The target is SDH assembly factor 2, from Eumetazoa, possibly just one domain of it.

Target sequence: MLENGLLLSTFAASHLNRMNENQIKQYDTLINKPSNDWDLYYWATGNQPTPEEYDNEVMEMLKKHAQNENKENRSRQPDLY

Starting binder sequence: HEIRKLKLALRRIKKVAKKDKRELKEMLREAEKALKDVDDDDEEEKERLSRFIRRIRRHLRTVEKIIKAADERIEKLEKQQ

The predicted pose of the binder on its target:
Amino acid sequence: MLENGLLLSTFAASHLNRMNENQIKQYDTLINKPSNDWDLYYWATGNQPTPEEYDNEVMEMLKKHAQNENKENRSRQPDLY
Amino acid sequence: HEIRKLKLALRRIKKVAKKDKRELKEMLREAEKALKDVDDDDEEEKERLSRFIRRIRRHLRTVEKIIKAADERIEKLEKQQ
Repeated sequence: MLENGLLLSTFAASHLNRMNENQIKQYDTLINKPSNDWDLYYWATGNQPTPEEYDNEVMEMLKKHAQNENKENRSRQPDLY
Repeated sequence: HEIRKLKLALRRIKKVAKKDKRELKEMLREAEKALKDVDDDDEEEKERLSRFIRRIRRHLRTVEKIIKAADERIEKLEKQQ
């Protein structure tokens, strides 16, 4: 839960002010319409295929964000030990 | 019409962020209590909980930024009416 929420929160914090009207509506759909909290995380990280209904421009932005967050975590926190 | 729909989407985005904030505050309270209960000589667990607490606090700041951004976008839309 915490990792899922942090991914979505950092995405929203860095993108919401720059979203156009369609992107805001798409993001609203992604966070409010799916019934399972984990689905969005699994789609964005590539662990499950994204359903066609949710495969929109904001989902592509979220997938790129998830890839960058994974790389940044490995680079910024060498405390894997 | 369109402004109204966009404000509703922003309010739903803000509602999700507020729910996350409440859950994170409860997680923070529980983690701080757990840290106080760790054996004095278990430095590995103290450090793990301290890192967890720092992540929760960072997430809280991120969620608060989302709430502020949503409010600012709503205010701008209200000025367009």

Every structure and outcome here comes from a prediction, with nothing measured in an assay.

Round 1 takes the starting binder as its template, the best design so far, and makes L6T, A9L, L10F and V16R. These binder positions lie along the first helix: Leu6 rests on the target's Glu21 and Ile24, Ala9 on Asp28, Leu10 on Ile24 and Val16 on Ile31. The variant's predicted engagement with the target fades, and the template stays. Leu9 and Phe10 reach more of the target, and Arg16 forms a salt bridge with its Asp37, but Thr6 loses Ile24 and the binder's Ile13 loses Ile31. The added bulk may unseat the helix.

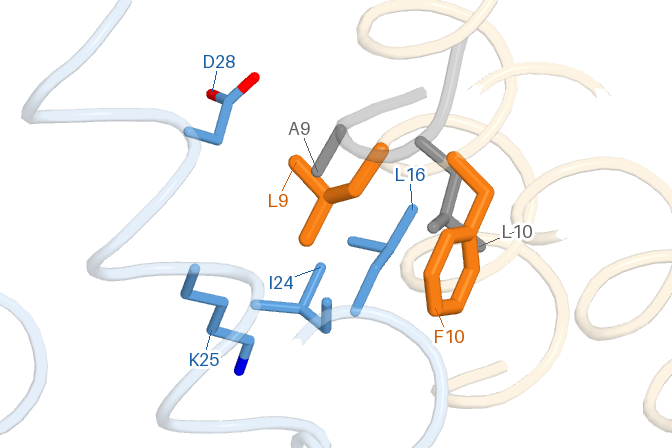
A9L and L10F near the target's Leu16, Ile24, Lys25 and Asp28, with old side chains gray, new ones orange and target residues blue. Dashes in these pictures mark polar contacts in a single prediction; the text counts only contacts that most of the models share.

Round 2 tries L6Q, A9V, R12E and E72K. Beside the Leu6 and Ala9 contacts, the binder's Arg12 forms a salt bridge with the target's Asp28, while Glu72 grazes its Asn17. According to the prediction, the binder becomes far worse at holding the target. No reliable complex emerges, but putting a negative charge next to Asp28 is one plausible cause.

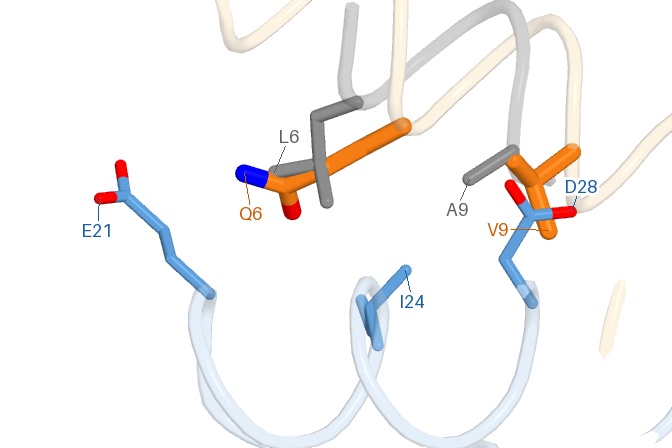
L6Q and A9V with the target's Glu21, Ile24 and Asp28.

Round 3 pairs D20G with R58I. The binder's Asp20 only brushes the target's Ser9, and Arg58 has no consistent partner. The computed effect is about neutral, so the template is unchanged. Neither new residue makes a lasting contact, suggesting that little was at stake.

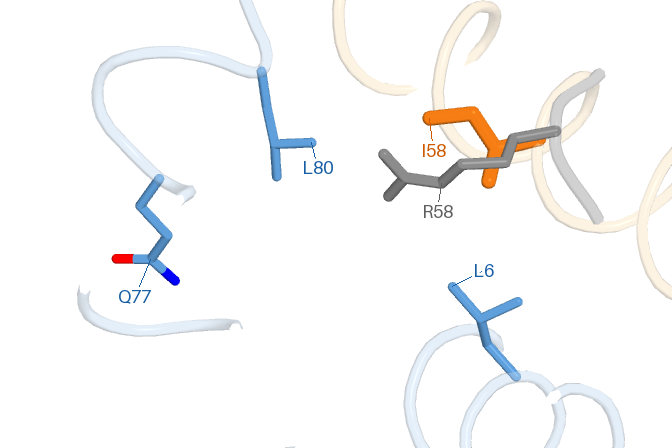
R58I with the target's Leu6, Gln77 and Leu80.

Round 4 repeats R58I, now with E72Q, which removes the charge from the glutamate skimming the target's Asn17. Engagement with the target likely intensifies in the model, and this variant becomes the template. Ile58 just reaches the target's Arg76, Gln72 still skims Asn17, and the binder's Met27 comes off the target's Leu2. These contacts do not explain the gain, and neither substitution is tested alone.

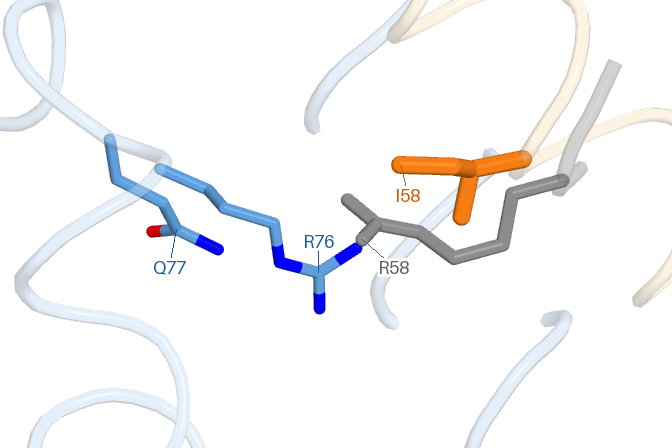
R58I with the target's Arg76 and Gln77.

Round 5 makes H1N, V16T, H59M and R73E. His1 has no regular partner, and Val16 sits on the target's Ile31. On the second helix, His59 packs against the target's Leu2, Gly5 and Leu6 and hydrogen bonds to Ser9 and the Gly5 backbone, while Arg73 bonds to the backbone of the target's Leu16 and Met19. The prediction makes this binder much worse at holding the target, and it is set aside. The model cannot place it with confidence. Lost hydrogen bonds may be responsible, since methionine lacks histidine's polar ring and glutamate cannot donate to backbone carbonyls.

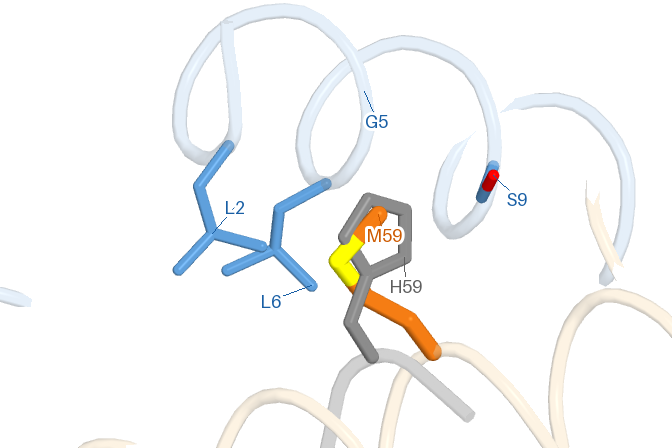
H59M with the target's Leu2, Gly5, Leu6 and Ser9.

Round 6 combines K5E, K18Q, A34E and I66V. Of the old residues only Ile66 has steady contacts, against the target's Ser9, Ala12 and Ala13. The computed verdict is favorable, and all four substitutions join the template. Glu5 gains a salt bridge with the target's Lys25, the smaller Val66 keeps all three partners, and Gln18 and Glu34 make no lasting contact. The new charge pair is an appealing explanation, though it is not isolated.

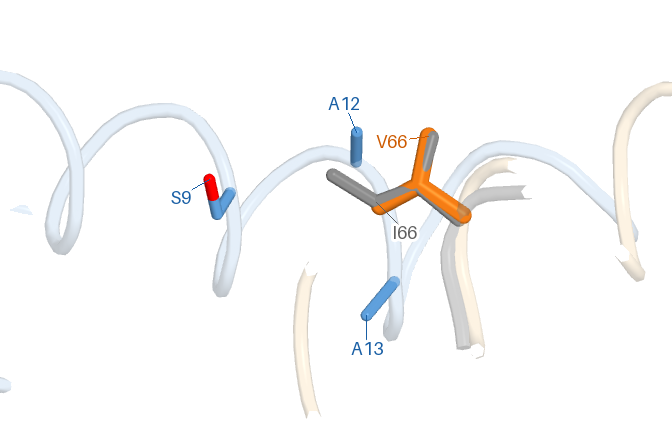
I66V with the target's Ser9, Ala12 and Ala13.

Round 7 tests A9L, V16L, L24S and F52W. Ala9 and Val16 lie against the target's Asp28 and Ile31, while Phe52 packs against its Leu2, which Leu24 grazes. Predicted engagement fades sharply, so the template stands. Leu9 spreads over the target's Ile24, Lys25 and Asp28, and the binder's Leu16 and Trp52 keep their partners. However, Arg12 and Ile13 stop packing against Asp28, and Ile13 again loses Ile31. As in round 1, a leucine at position 9 may wedge its neighbors away.

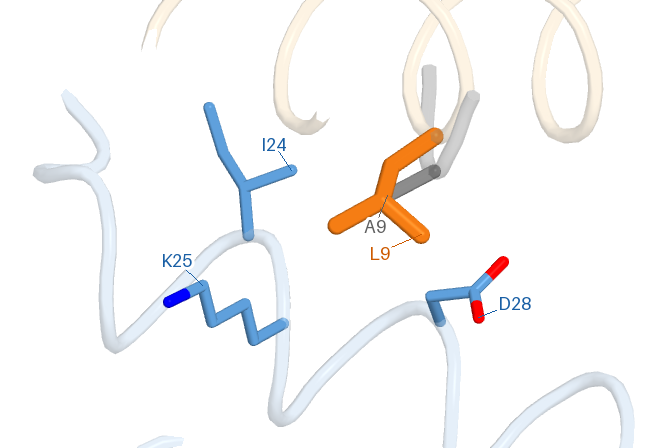
A9L with the target's Ile24, Lys25 and Asp28.

Round 8 makes H1T and L24I. The binder's His1 lightly touches the target's Glu21 and Lys25, and Leu24 lightly touches its Leu2. According to the prediction, the pair makes the binder better at holding the target, and both are carried forward. Neither new residue has a steady target contact, so the contacts leave the improvement unexplained.

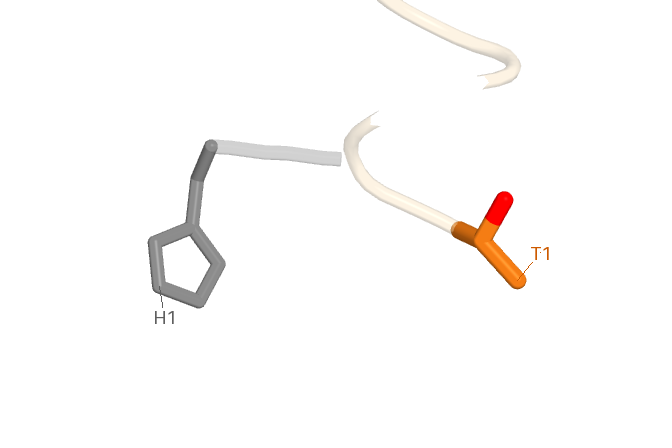
H1T, with the old binder laid onto the new pose and no target residue close enough to draw.

Round 9 tries L6E and I13V. Leu6 covers the target's Glu21 and Ile24, and Ile13 nestles among its Leu16, Tyr27, Asp28 and Ile31. The modelled effect is strongly unfavorable, and the template is kept. Glu6 still packs but brings a negative charge close to Glu21. Val13, one carbon shorter, no longer reaches the target's Leu16, and the binder's Ala69 loses it too. Repulsion and looser hydrophobic packing could both contribute.

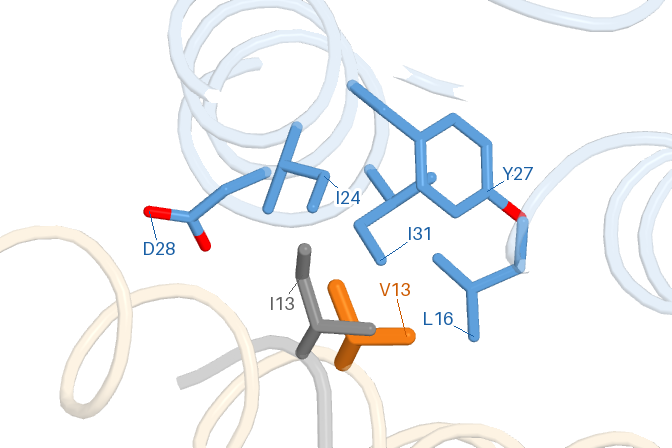
I13V with the target's Leu16, Ile24, Tyr27, Asp28 and Ile31.

Round 10 alters the second helix with H59M, K65R, V66T and R73K. His59 and Arg73 supply the hydrogen bonds seen earlier, Lys65 brushes the target's Ala13, and Val66 packs against its Ser9, Ala12 and Ala13. Engagement likely drops steeply in the model, leaving the template in place. Met59 keeps histidine's packing but neither hydrogen bond. Thr66 packs only against Ala12, bonding instead to the Ala13 backbone, and Lys73 trades the backbone bonds to Leu16 and Met19 for one to Asn17. Similar size or charge seems insufficient where hydrogen-bond geometry matters.

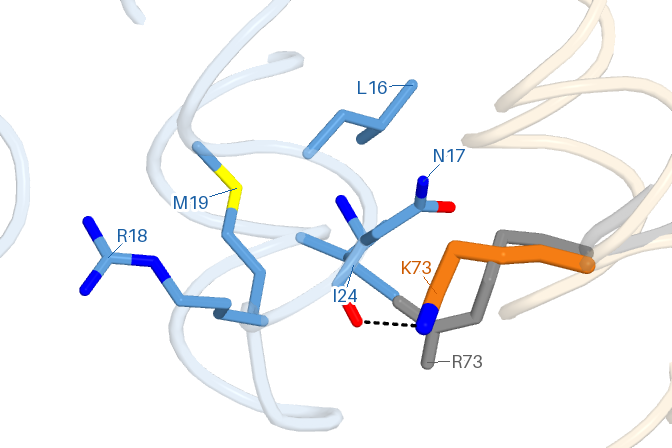
R73K with the target's Leu16, Asn17, Arg18, Met19 and Ile24.

Round 11 brings A9K, R51L, H59F and A70W. Ala9 faces the target's Asp28, His59 bonds to its Gly5 and Ser9, Ala70 grazes its Leu16, and Arg51 has no steady partner. The binder is predicted to be far worse at holding the target and is not kept. With no trustworthy pose, the cause is uncertain, but two alanines become bulky and phenylalanine cannot make histidine's hydrogen bonds.

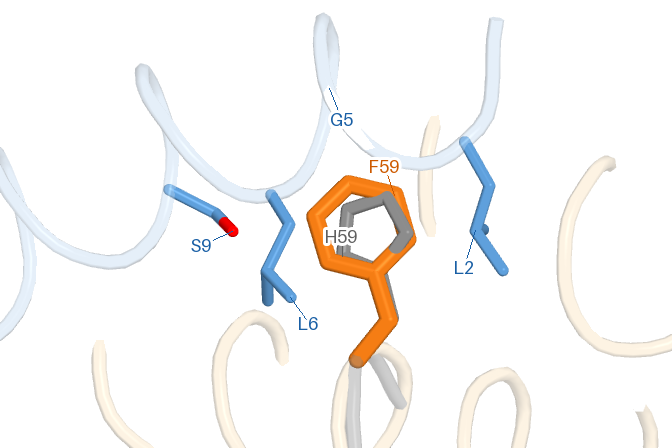
H59F, with the variant laid onto the earlier design's pose, near the target's Leu2, Gly5, Leu6 and Ser9.

Round 12 makes A9V, E47A, I56P and R73V. Ala9 sits on the target's Asp28 and Arg73 holds the backbone of its Leu16 and Met19, while Ile56 brushes its Leu2 and Glu47 has no lasting contact. The computed result is unfavorable, and the template stays. Val9 keeps Asp28, but Val73 merely packs against Asn17. Elsewhere the binder's Arg12, Ile13 and His59 lose packing against Asp28, Ile31 and Leu2, respectively. Beyond the missing backbone bonds, proline may distort the second helix.

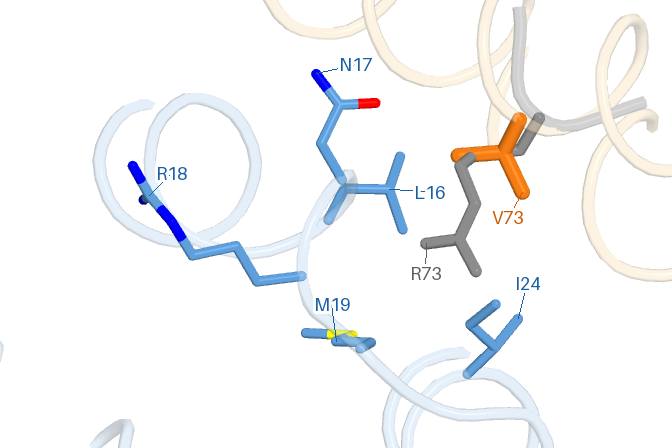
R73V with the target's Leu16, Asn17, Arg18, Met19 and Ile24.

Round 13 combines A9H, I13F, R51L and R73Q. Ala9 and Ile13 share the target's Asp28, with Ile13 also meeting its Leu16, Tyr27 and Ile31. Arg73 makes its backbone bonds, and Arg51 remains unpaired. Predicted engagement falls off heavily, and the variant is dropped. No dependable complex is found. Two rings on successive helical turns may overfill the space, and glutamine may be too short to replace arginine.

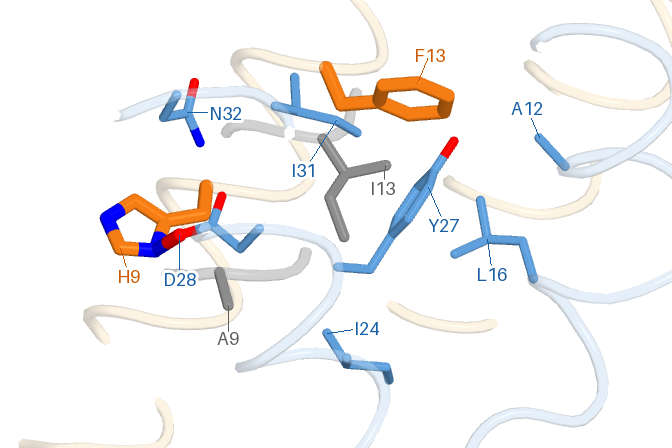
I13F and A9H with the target's Ala12, Leu16, Ile24, Tyr27, Asp28, Ile31 and Asn32.

Round 14 tests L6M, R54V, V63I and A69F. Leu6 lies on the target's Glu21 and Ile24, Ala69 lies on its Leu16, Val63 grazes its Ser9, and Arg54 has no regular contact. According to the prediction, the binder holds the target much less well, so the template remains. Met6 keeps both partners and adds Lys25, while Val54 and Ile63 change no contacts. Phe69 leaves Leu16 for Ala13 and Asn17, suggesting that its ring does not fit where alanine sat.

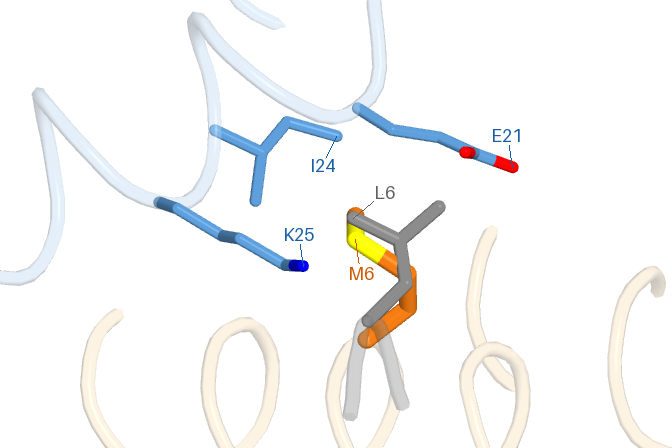
L6M with the target's Glu21, Ile24 and Lys25.

Round 15 pairs E23N with E75R, replacing two binder glutamates that make no steady contact with the target. There is essentially no predicted effect, and the template is retained. Neither replacement finds a partner, which probably explains why even a charge reversal is tolerated.

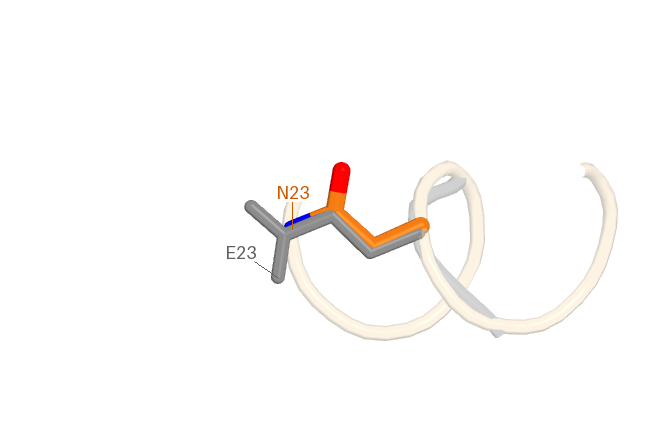
E23N, with no target residue near enough to draw.

Round 16 makes I13V, E47P, A70E and Q72K. Ile13 packs against the target's Leu16, Tyr27, Asp28 and Ile31, Ala70 and Gln72 skim its Leu16 and Asn17, and Glu47 is unengaged. The variant's modelled engagement fades greatly, and it is discarded. As in round 9, both Val13 and Ala69 are out of contact with the target's Leu16, while Glu70 now presses a charged side chain against it. The repeat suggests that isoleucine's extra carbon matters, although the new proline could also disturb its helix.

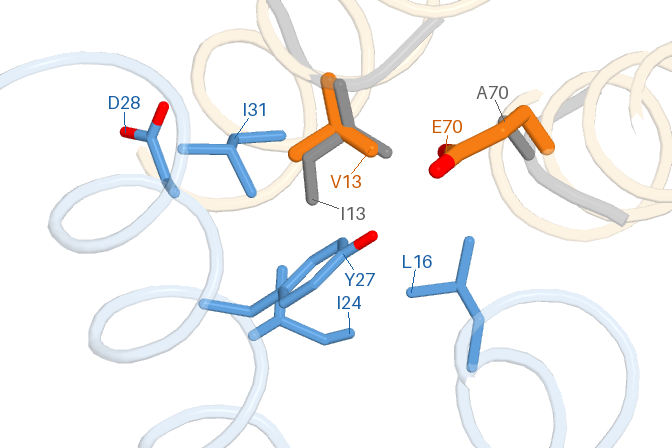
I13V and A70E with the target's Leu16, Ile24, Tyr27, Asp28 and Ile31.

Round 17 tries E5K, H59S, V66L and A69V. Glu5 pairs with the target's Lys25, His59 packs and bonds around its Gly5 and Ser9, Val66 covers its Ser9, Ala12 and Ala13, and Ala69 meets its Leu16. The prediction makes the binder far worse at holding the target, and the template is unchanged. The salt bridge disappears, Ser59 only brushes the target's Leu2 and Leu6, and Leu66 retains just Ala12. Val69 adds Asn17, apparently too little to offset these losses.

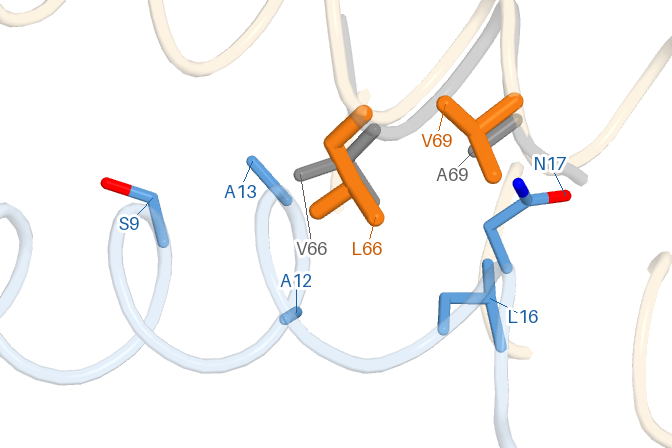
V66L and A69V with the target's Ser9, Ala12, Ala13, Leu16 and Asn17.

The best design overall is the template from round 8, carrying H1T, K5E, K18Q, L24I, A34E, R58I, I66V and E72Q. It is predicted to bind far better than the starting binder, with a confidently modelled interface.

Final binder sequence: TEIRELKLALRRIKKVAQKDKREIKEMLREAEKELKDVDDDDEEEKERLSRFIRRIRIHLRTVEKVIKAADQRIEKLEKQQ

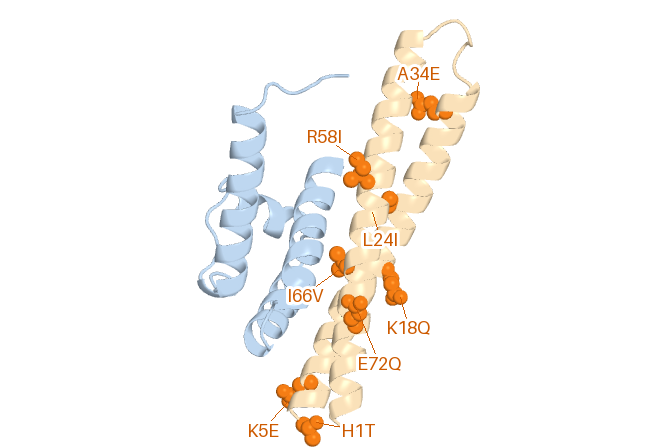
The whole final complex, with the target pale blue, the binder pale orange and side chains that differ from the start as orange spheres.

For this target, the predictions favor a first helix with closely fitting nonpolar side chains: Leu6 and Leu10 on the target's Ile24, a small Ala9 against Asp28, Ile13 spanning Leu16, Tyr27 and Ile31, and Val16 on Ile31. Complementary charges flank this packing, with the binder's Glu5 paired to Lys25 and Arg12 to Asp28.

On the second helix, they favor His59 for packing and hydrogen bonding around the target's Gly5 and Ser9, and Arg73 for bonding to the backbone of its Leu16 and Met19. Between them, the binder's compact Thr62, Val66 and Ala69 follow the target's surface from Ser9 to Leu16, while Arg55 adds a salt bridge to the target's Glu3.

The predictions argue against enlarging the binder's Ala9 or Ala69, resizing Ile13, replacing His59 or Arg73, putting proline in a helix, or adding acidic residues opposite the target's Glu21 or Asp28. Because every round changes several residues, these preferences are inferences. The predicted gains all come from variants that preserve the central contacts and make changes mostly at the edge of the interface or away from it.